User: How does a small helical binder grip a surface where greasy and aromatic side chains sit among charged ones? The target is a type II toxin-antitoxin system RelE/ParE family toxin from an unclassified Mesorhizobium, and the binder has 76 residues.

Target: MRLVWTTSAKQDLGEIVTYIWYDSPSAAKRIRERVEKTTRYLRSQPYMGRVGELPDTREAFVPPSYRIVYRISDGTVSILRVLHTSRQWPPGPDAPADESS

Starting binder: SEEELKKILEEIKKVNAELLDAFDEKDADKLQELAVKLLELSEKIPDEYVDKFDSPMMKGIKKMKKNPEKYKKFAQ

Here is the predicted structure of the unmutated complex.
């Protein structure tokens, strides 16, 4: 299948990689590689992720602590968000102004 | 002002996306340039705002504000 990254998902991943990079450049490289590996699996087996919390979304685990929120439509896997597994999703009513980032 | 703060946060989001591209391309010079830009933007965010929220972006900003010299040399 075709795979595309939304602006929000790219920003999410950038934040995660940057945050980890402050403490460990090697750990940032590893998580980036695991995300890449997971998205390659989603291209070939898009329905292997669990049904997501939002309608028409699915979620794939990225070890050890992240998940990819994605959607399948018209032969395309769209990566919507990349989130830490402990983070509330969808955001609660008290979420920060840029919680979607 | 809140409007000015919102603009700064949107710019930080753009810089983070550009950092990801530079990281993927292994462009050490661009990584250094963007890290300095991120530090400059982060210094404009009030401490009270950073402390109010618990997101990866705010945690990163908080770290940069506590030790800015570390991040000026951050090109890996």
């Amino acid at each position: 299948m075709r795979l595309v990254w939304t602006t929000s998902a790219k920003q999410d991943l950038g934040e995660i990689v940057t945050y980890i990079w402050y403490d460990s450049p090697s750990a940032a490289k590893r998580i980036r590689e695991r995300v890449e590996k997971t998205t390659r699996y989603l291209r070939s087996q898009p329905y292997m992720g669990r049904v997501g919390e939002l309608p028409d979304t699915r979620e794939a685990f990225v070890p050890p602590s992240y998940r990819i929120v994605y959607r399948i439509s018209d032969g395309t896997v769209s990566i919507l968000r990349v989130l830490h597994t402990s983070r509330q999703w969808p955001p609660g009513p008290d979420a920060p102004a840029d919680e979607s980032s | 002002s809140e409007e000015e703060l919102k603009k700064i946060l949107e710019e930080i989001k753009k810089v983070n996306a550009e950092l990801l591209d530079a990281f993927d391309e292994k462009d050490a010079d661009k990584l250094q340039e963007l890290a300095v830009k991120l530090l400059e933007l982060s210094e404009k965010i009030p401490d009270e705002y950073v402390d109010k929220f618990d997101s990866p972006m705010m945690k990163g900003i908080k770290k940069m504000k506590k030790n800015p010299e570390k991040y000026k040399k951050f090109a890996q």

Advisor: It has to cover the nonpolar patches while leaving charges paired or exposed to water. Every structure and binding outcome here comes from prediction, with no assay behind it. Mutations are always in the binder, and each mutant is compared with the parent sequence, the best so far.

User: Is predicted binding worse or better with p.Asp54Gly, p.Pro56Val and p.Phe74Gly?

Advisor: Much better, and this becomes the parent sequence. In binder helix 4, Pro56 touched only target Glu15; valine also reaches Ile16 and Tyr19, plausibly a better nonpolar fit. Loop position 74 largely gives up target Trp21, Tyr22 and Pro25, while 54 makes no lasting contact either way. No single mutation can take the credit.

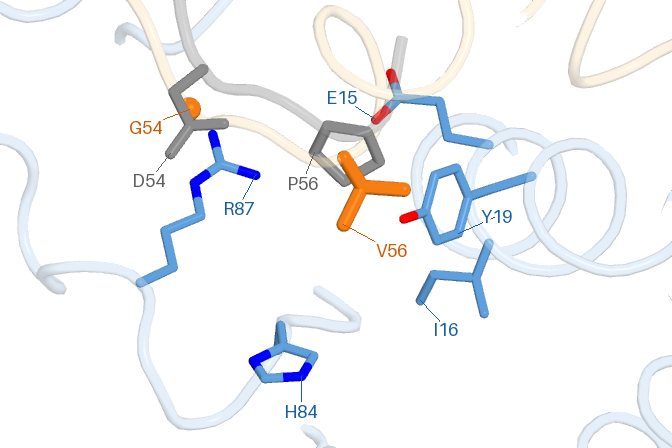
p.Pro56Val and p.Asp54Gly with target Glu15, Ile16 and Tyr19; old side chains are gray, new ones orange and target residues blue. Only one of the repeated predictions is pictured each time, with dashes for its possible hydrogen bonds; only those that persist from model to model count as bonds in the text.

User: Up, down or flat: modelled binding after p.Phe23Asn, p.Lys59Gln and p.Lys70Ser?

Advisor: Sharply down, with no reliable placement of the binder. Phe23, in helix 1, covered target Val17, Trp21, Ala28, Lys29 and Arg32, a patch probably ill suited to small, polar asparagine. Binder Lys59 lay against target Tyr19, and Lys70 paired with target Asp23, which serine cannot do by charge.

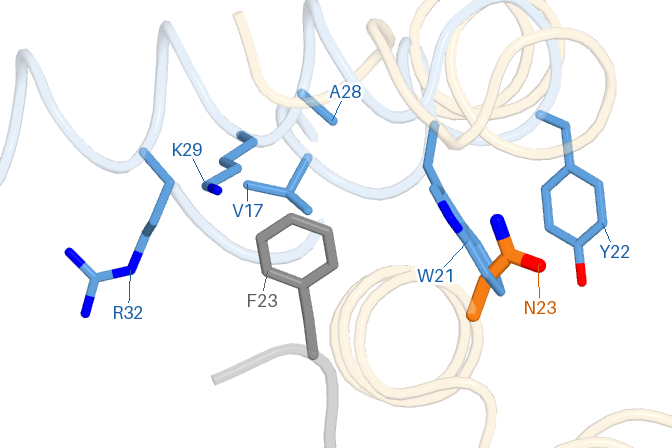
p.Phe23Asn overlaid on the parent pose, with target Val17, Trp21 and Arg32.

User: Estimate whether p.Leu31Ile with p.Val56Leu improves, impairs or maintains binding.

Advisor: Likely impairs it severely; the model finds no trustworthy arrangement. Leu31, in helix 2, rested on target Trp21, and Val56 on target Glu15, Ile16 and Tyr19. Both replacements stay hydrophobic, so shape may be the problem.

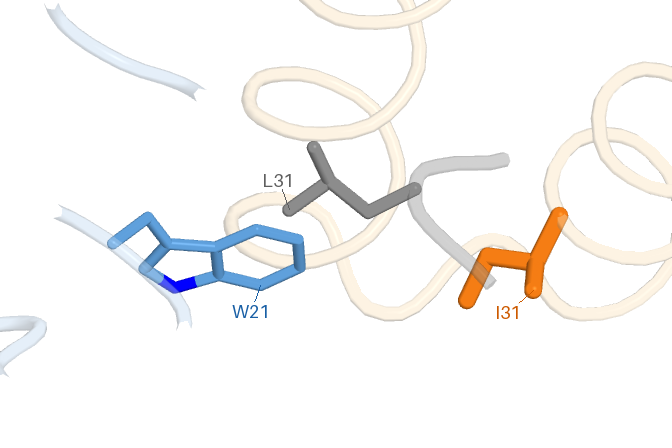
p.Leu31Ile overlaid on the parent pose, with target Trp21.

User: If we make p.Leu20Ile and p.Lys70Arg, do we lose affinity?

Advisor: Yes, predicted affinity falls steeply, and the docking becomes uncertain. Binder Leu20 touched target Leu13, while Lys70 bonded to the target's Tyr22 backbone and Asp23. Isoleucine branches nearer the backbone and arginine has a broader tip, so either might fit poorly.

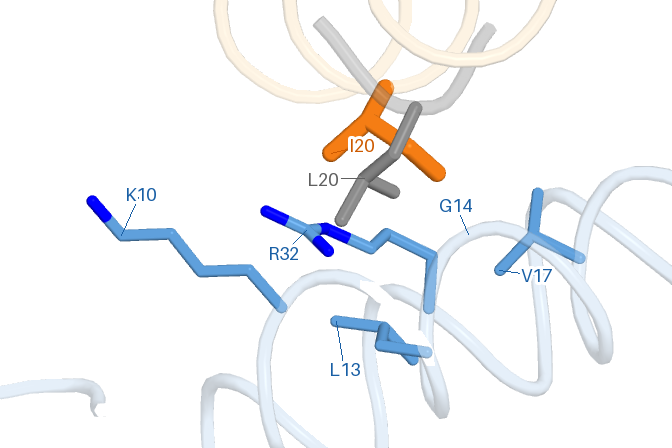
p.Leu20Ile with target Leu13, Gly14 and Val17.

User: Are p.Lys14Asn, p.Asn16Thr and p.Lys70Met deleterious to binding?

Advisor: Yes, strongly so in the prediction, which settles on no clear complex. Binder Lys14 only grazed target Gln11, but Asn16 hydrogen-bonded to target Thr18, which shorter threonine may not reach. Methionine lacks the charged amine behind Lys70's polar bonds.

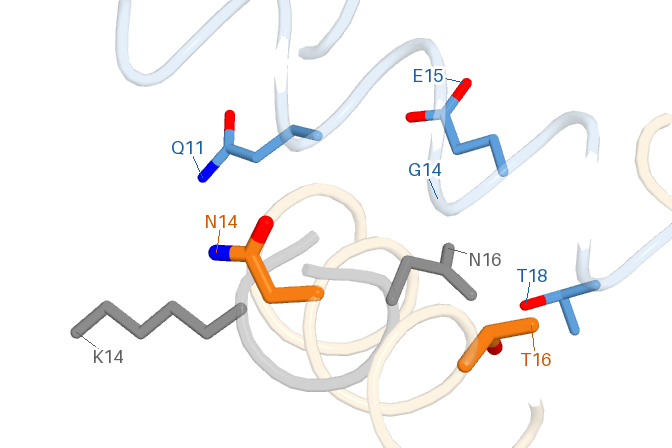
p.Asn16Thr and p.Lys14Asn overlaid on the parent pose, with target Gln11 and Thr18.

User: Is computed binding worse or better with p.Leu9Ile and p.Met57Leu?

Advisor: Better, and both carry forward. Position 9 still touches target Asp98, and 57 still touches Glu15 and Asp98. Binder Ser55 gains a hydrogen bond to that aspartate and Met58 gains contact with it, so the benefit may be indirect.

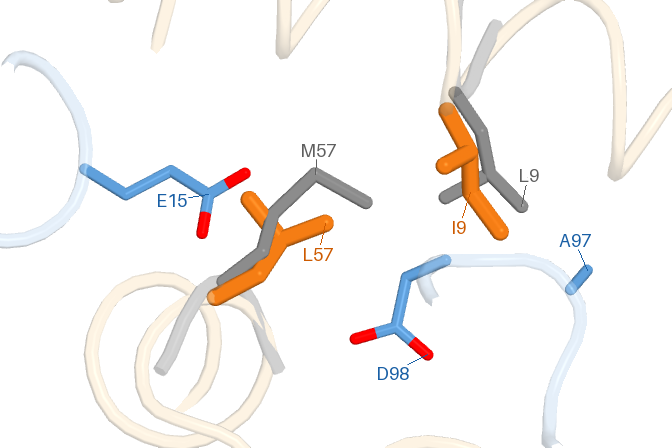
p.Met57Leu and p.Leu9Ile with target Glu15, Ala97 and Asp98.

User: Up, down or flat: predicted binding after p.Asp24Gly, p.Ser55Thr and p.Gln76Glu?

Advisor: Far down. Glycine loses Asp24's salt bridge to target Arg32 and may loosen helix 1. Thr55 keeps the hydrogen bond to target Asp98 and adds contact with Pro96, while position 76 stays off the target. Binder contacts with target Thr18 and Tyr22 also thin out.

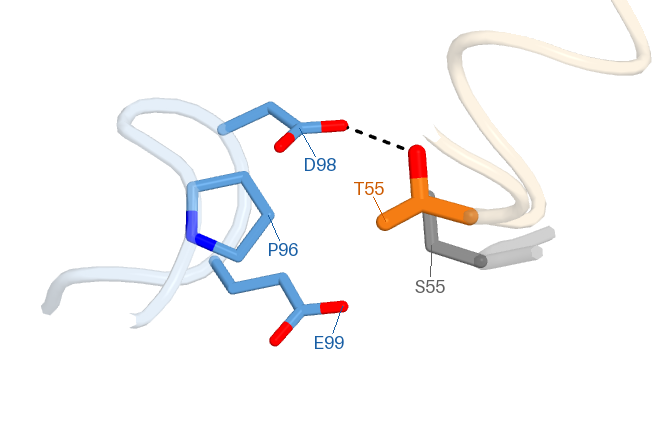
p.Ser55Thr with target Pro96, Asp98 and Glu99.

User: Would p.Ala17Val, p.Leu19Phe and p.Asp24Asn improve, impair or maintain binding?

Advisor: Likely maintain it, so the parent sequence stays. Binder Val17 keeps alanine's contacts with target Lys10 and Gln11, and Phe19 spreads from target Thr18 onto Val17 and Trp21. Asn24 reduces the salt bridge with target Arg32 to a hydrogen bond, and binder Asp21 loses target Lys10. Gains and losses may cancel.

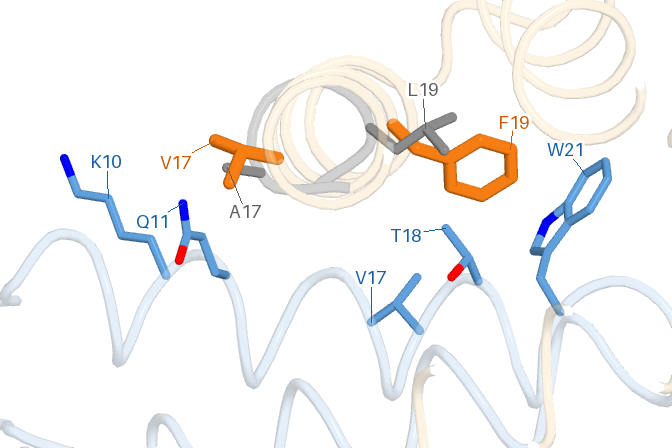
p.Leu19Phe and p.Ala17Val with target Lys10, Gln11, Val17, Thr18 and Trp21.

User: Do we lose affinity with p.Asn16Val and p.Phe23Trp?

Advisor: Yes, expected affinity drops heavily, leaving the binder's position unresolved. Valine cannot replace Asn16's side-chain hydrogen bond to target Thr18, and tryptophan may be too bulky for Phe23's place among target Val17, Ala28, Lys29 and Arg32.

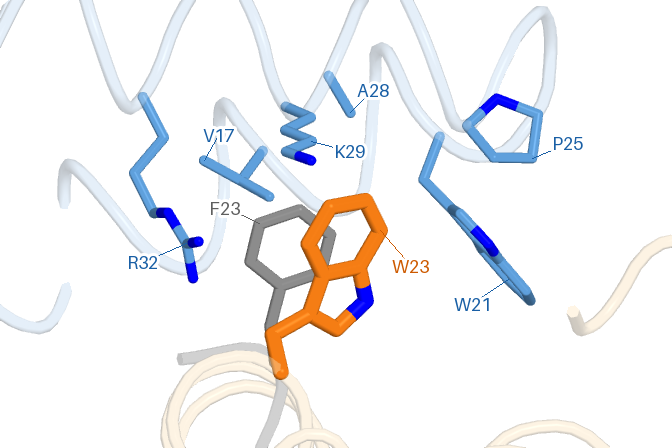
p.Phe23Trp with target Val17, Trp21, Ala28 and Arg32.

User: Is combining p.Leu38Ala, p.Val56Thr and p.Ala75Pro deleterious?

Advisor: Yes, markedly, by prediction. Polar Thr56 leaves valine's partners, target Glu15, Ile16 and Tyr19, and hydrogen-bonds to Arg87 instead. Ala38 loses a faint contact with target Thr18, and Pro75 adds target Trp21 to Tyr22. Binder Asn16 also loses its hydrogen bond, suggesting the interface has shifted.

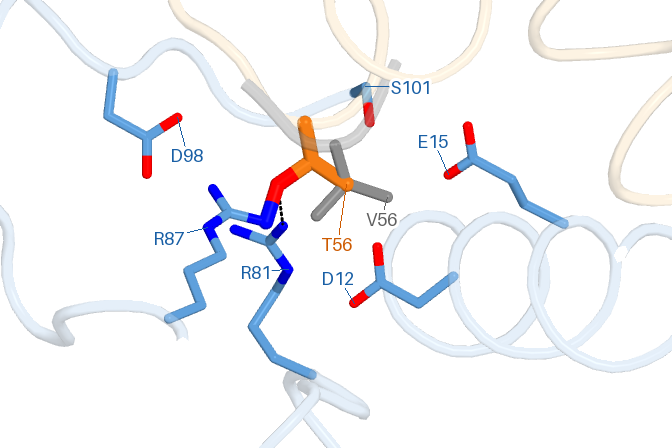
p.Val56Thr with target Glu15 and Arg87, the parent binder overlaid on the new pose.

User: Is modelled binding worse or better with p.Phe23Met, p.Met58Leu and p.Gln76Lys?

Advisor: Much worse, without a dependable binding mode. Flexible methionine may cover the patch around target Val17 and Ala28 less well than Phe23's ring. Binder Met58 touched target Asp98, and Gln76 had no regular partner. The cause is not isolated.

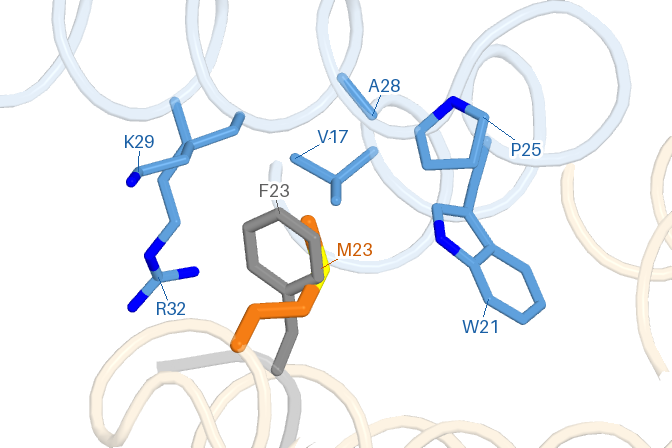
p.Phe23Met with target Val17, Ala28, Lys29 and Arg32.

User: Up, down or flat after p.Asp24Gln and p.Phe53Tyr?

Advisor: Predicted binding is far down, and the complex is ill defined. Glutamine removes the charge facing target Arg32, while tyrosine adds a hydroxyl to the loop ring touching target Pro96. Neutral Asn24 was tolerated in another combination, so charge loss may not explain everything.

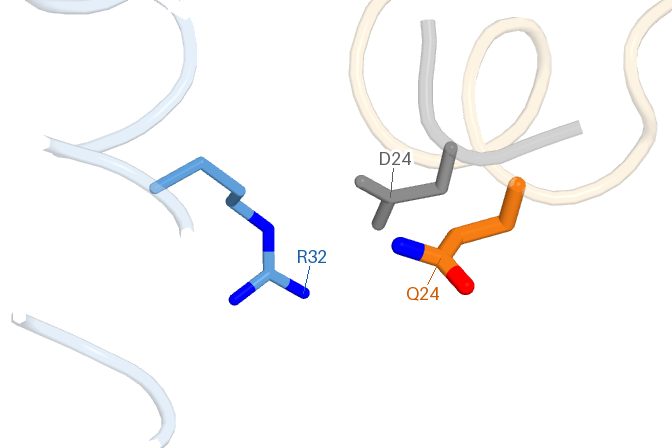
p.Asp24Gln overlaid on the parent pose, with target Arg32.

User: Estimate whether p.Ala17Val, p.Leu19Phe and p.Tyr49Met improve, impair or maintain binding.

Advisor: They likely improve it, and all join the parent sequence. Binder Val17 again meets target Lys10 and Gln11, and Phe19 extends over target Val17, Thr18 and Trp21, this time with Asp24 retained. In helix 3, Met49 gives up tyrosine's hydrogen bond to the target's Ala97 backbone. Some contacts with target Asp98 and Lys10 also go, so wider nonpolar coverage may outweigh those losses.

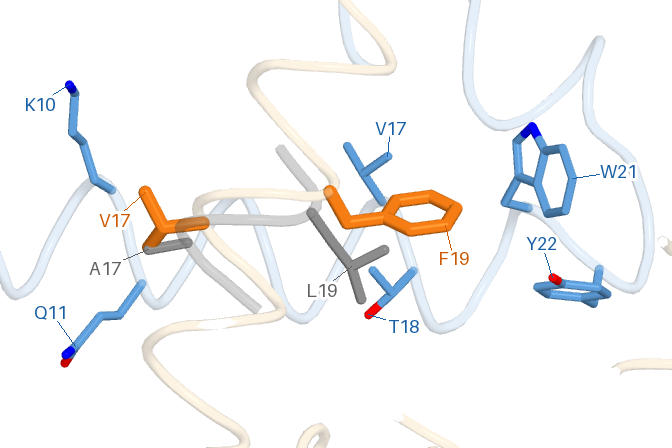
p.Leu19Phe and p.Ala17Val with target Gln11, Val17, Thr18 and Trp21.

User: If we make p.Leu20Gln, p.Ala35Val and p.Met58Val, do we lose affinity?

Advisor: Yes, computed affinity falls greatly, and no convincing placement emerges. Glutamine brings an amide to Leu20's nonpolar seat on target Leu13, Gly14 and Val17. Valine may crowd target Tyr22 where Ala35 fitted. Binder Met58 only brushed target Asp98.

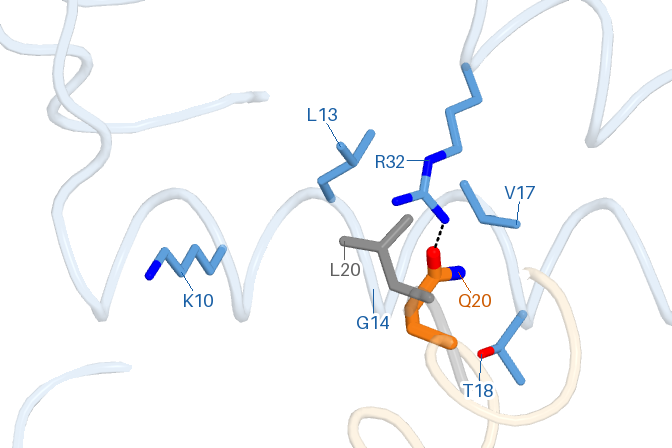
p.Leu20Gln with target Leu13, Gly14 and Val17.

User: Is reverting with p.Val17Ala and p.Phe19Leu deleterious?

Advisor: Yes, severely so in the model, which cannot place the binder with confidence. The smaller side chains presumably cover less of target Lys10, Gln11, Val17 and Trp21. Binder Met49 remains, so it does not deliver the earlier gain alone; the pair matters, though their separate shares are unknown.

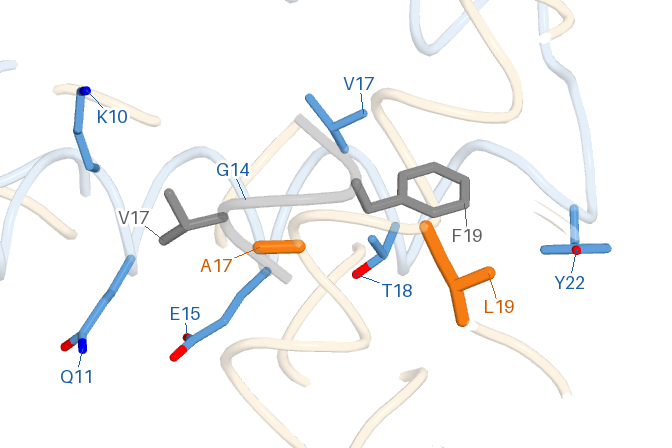
p.Phe19Leu and p.Val17Ala overlaid on the parent pose, with target Lys10, Gln11, Val17 and Thr18.

User: Is predicted binding worse or better with p.Phe23Leu and p.Ala75Val?

Advisor: Neither; it is about unchanged, and the parent sequence stays. Leu23 keeps target Trp21 and Lys29 but loses Val17, Ala28 and Arg32. Binder Val75 sits more fully on target Trp21 and Tyr22 and reaches Pro25, perhaps compensating.

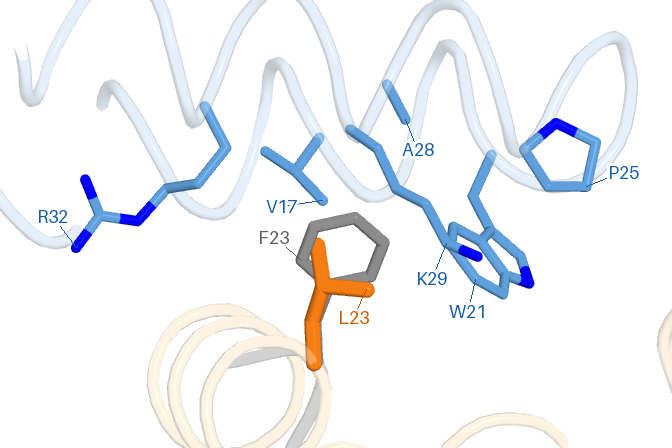
p.Phe23Leu with target Val17, Trp21, Ala28, Lys29 and Arg32.

User: Up, down or flat: expected binding after p.Leu20Tyr, p.Lys63Phe and p.Tyr71Phe?

Advisor: Steeply down. Phe63 touches target Tyr22 but loses lysine's bonds to the target's Tyr19 backbone and Asp23. Binder Lys70 also loses that aspartate, a probable further cost. Bulkier Tyr20 trades target Gly14 for Arg32, while Phe71 stays on target Tyr22.

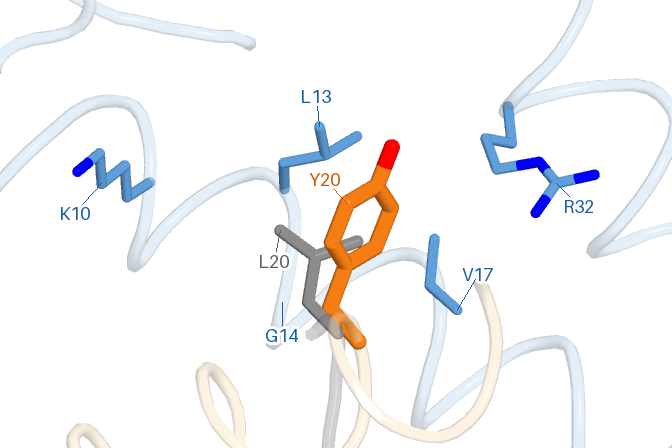
p.Leu20Tyr with target Leu13, Gly14, Val17 and Arg32.

User: Would p.Phe19Gln, p.Ser55Thr and p.Lys63Phe improve, impair or maintain binding?

Advisor: Likely impair it greatly. Gln19 hydrogen-bonds to target Thr18 and Tyr22 but abandons Val17 and Trp21. Thr55 still bonds to target Asp98, while Phe63 finds no lasting partner. Binder Asn16 loses its hydrogen bond, and Val56 and Lys59 leave target Tyr19. The new polar bonds apparently cannot repay these losses.

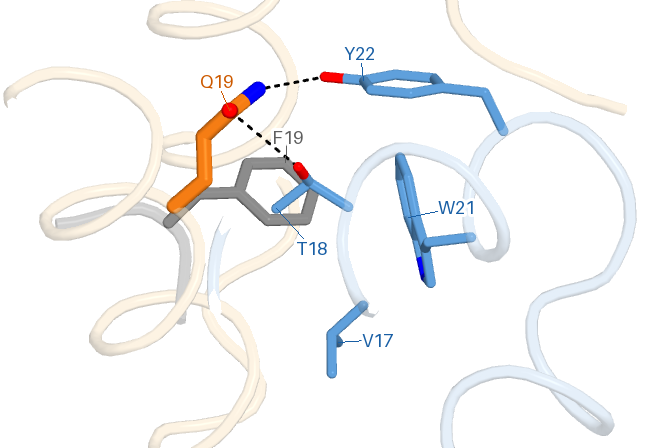
p.Phe19Gln with target Val17, Thr18, Trp21 and Tyr22.

User: Which design comes out best?

Advisor: The one carrying p.Leu9Ile, p.Ala17Val, p.Leu19Phe, p.Tyr49Met, p.Asp54Gly, p.Pro56Val, p.Met57Leu and p.Phe74Gly. It is predicted to bind far better than the starting binder, with a confidently modelled interface.

Final binder: SEEELKKIIEEIKKVNVEFLDAFDEKDADKLQELAVKLLELSEKIPDEMVDKFGSVLMKGIKKMKKNPEKYKKGAQ

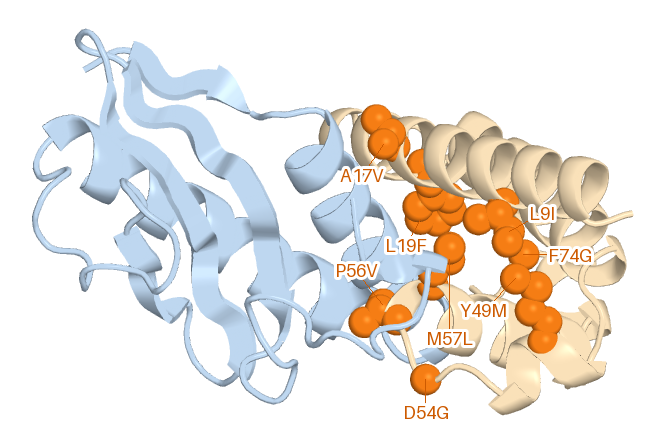
The final complex, with the target pale blue, the binder pale orange and side chains that differ from the start as orange spheres.

User: What does this target want from a binder?

Advisor: The predictions favor a closely fitted nonpolar face on helix 1: binder Val17 against target Lys10 and Gln11, and Phe19, Leu20 and Phe23 across target Leu13, Val17, Trp21 and Ala28. Leucine can serve at 23, at least alongside Val75. Binder Leu31 meets target Trp21, Ala35 and Tyr71 meet Tyr22, and compact Val56 meets Glu15 and Tyr19.

Around these, they favor matched polar partners: binder Asn16 for target Thr18, acidic Asp24 for Arg32, Ser55 for Asp98, and lysines at 63 and 70 for Asp23 and the nearby backbone.

They disfavor polar replacements at binder positions 19, 20, 23 and 56, larger rings at 20 and 23, and giving up Asn16 or either of those lysines. Even conservative swaps appear in much poorer mutants, so shape seems to matter alongside chemistry. Because mutations came in groups, these preferences remain inferences.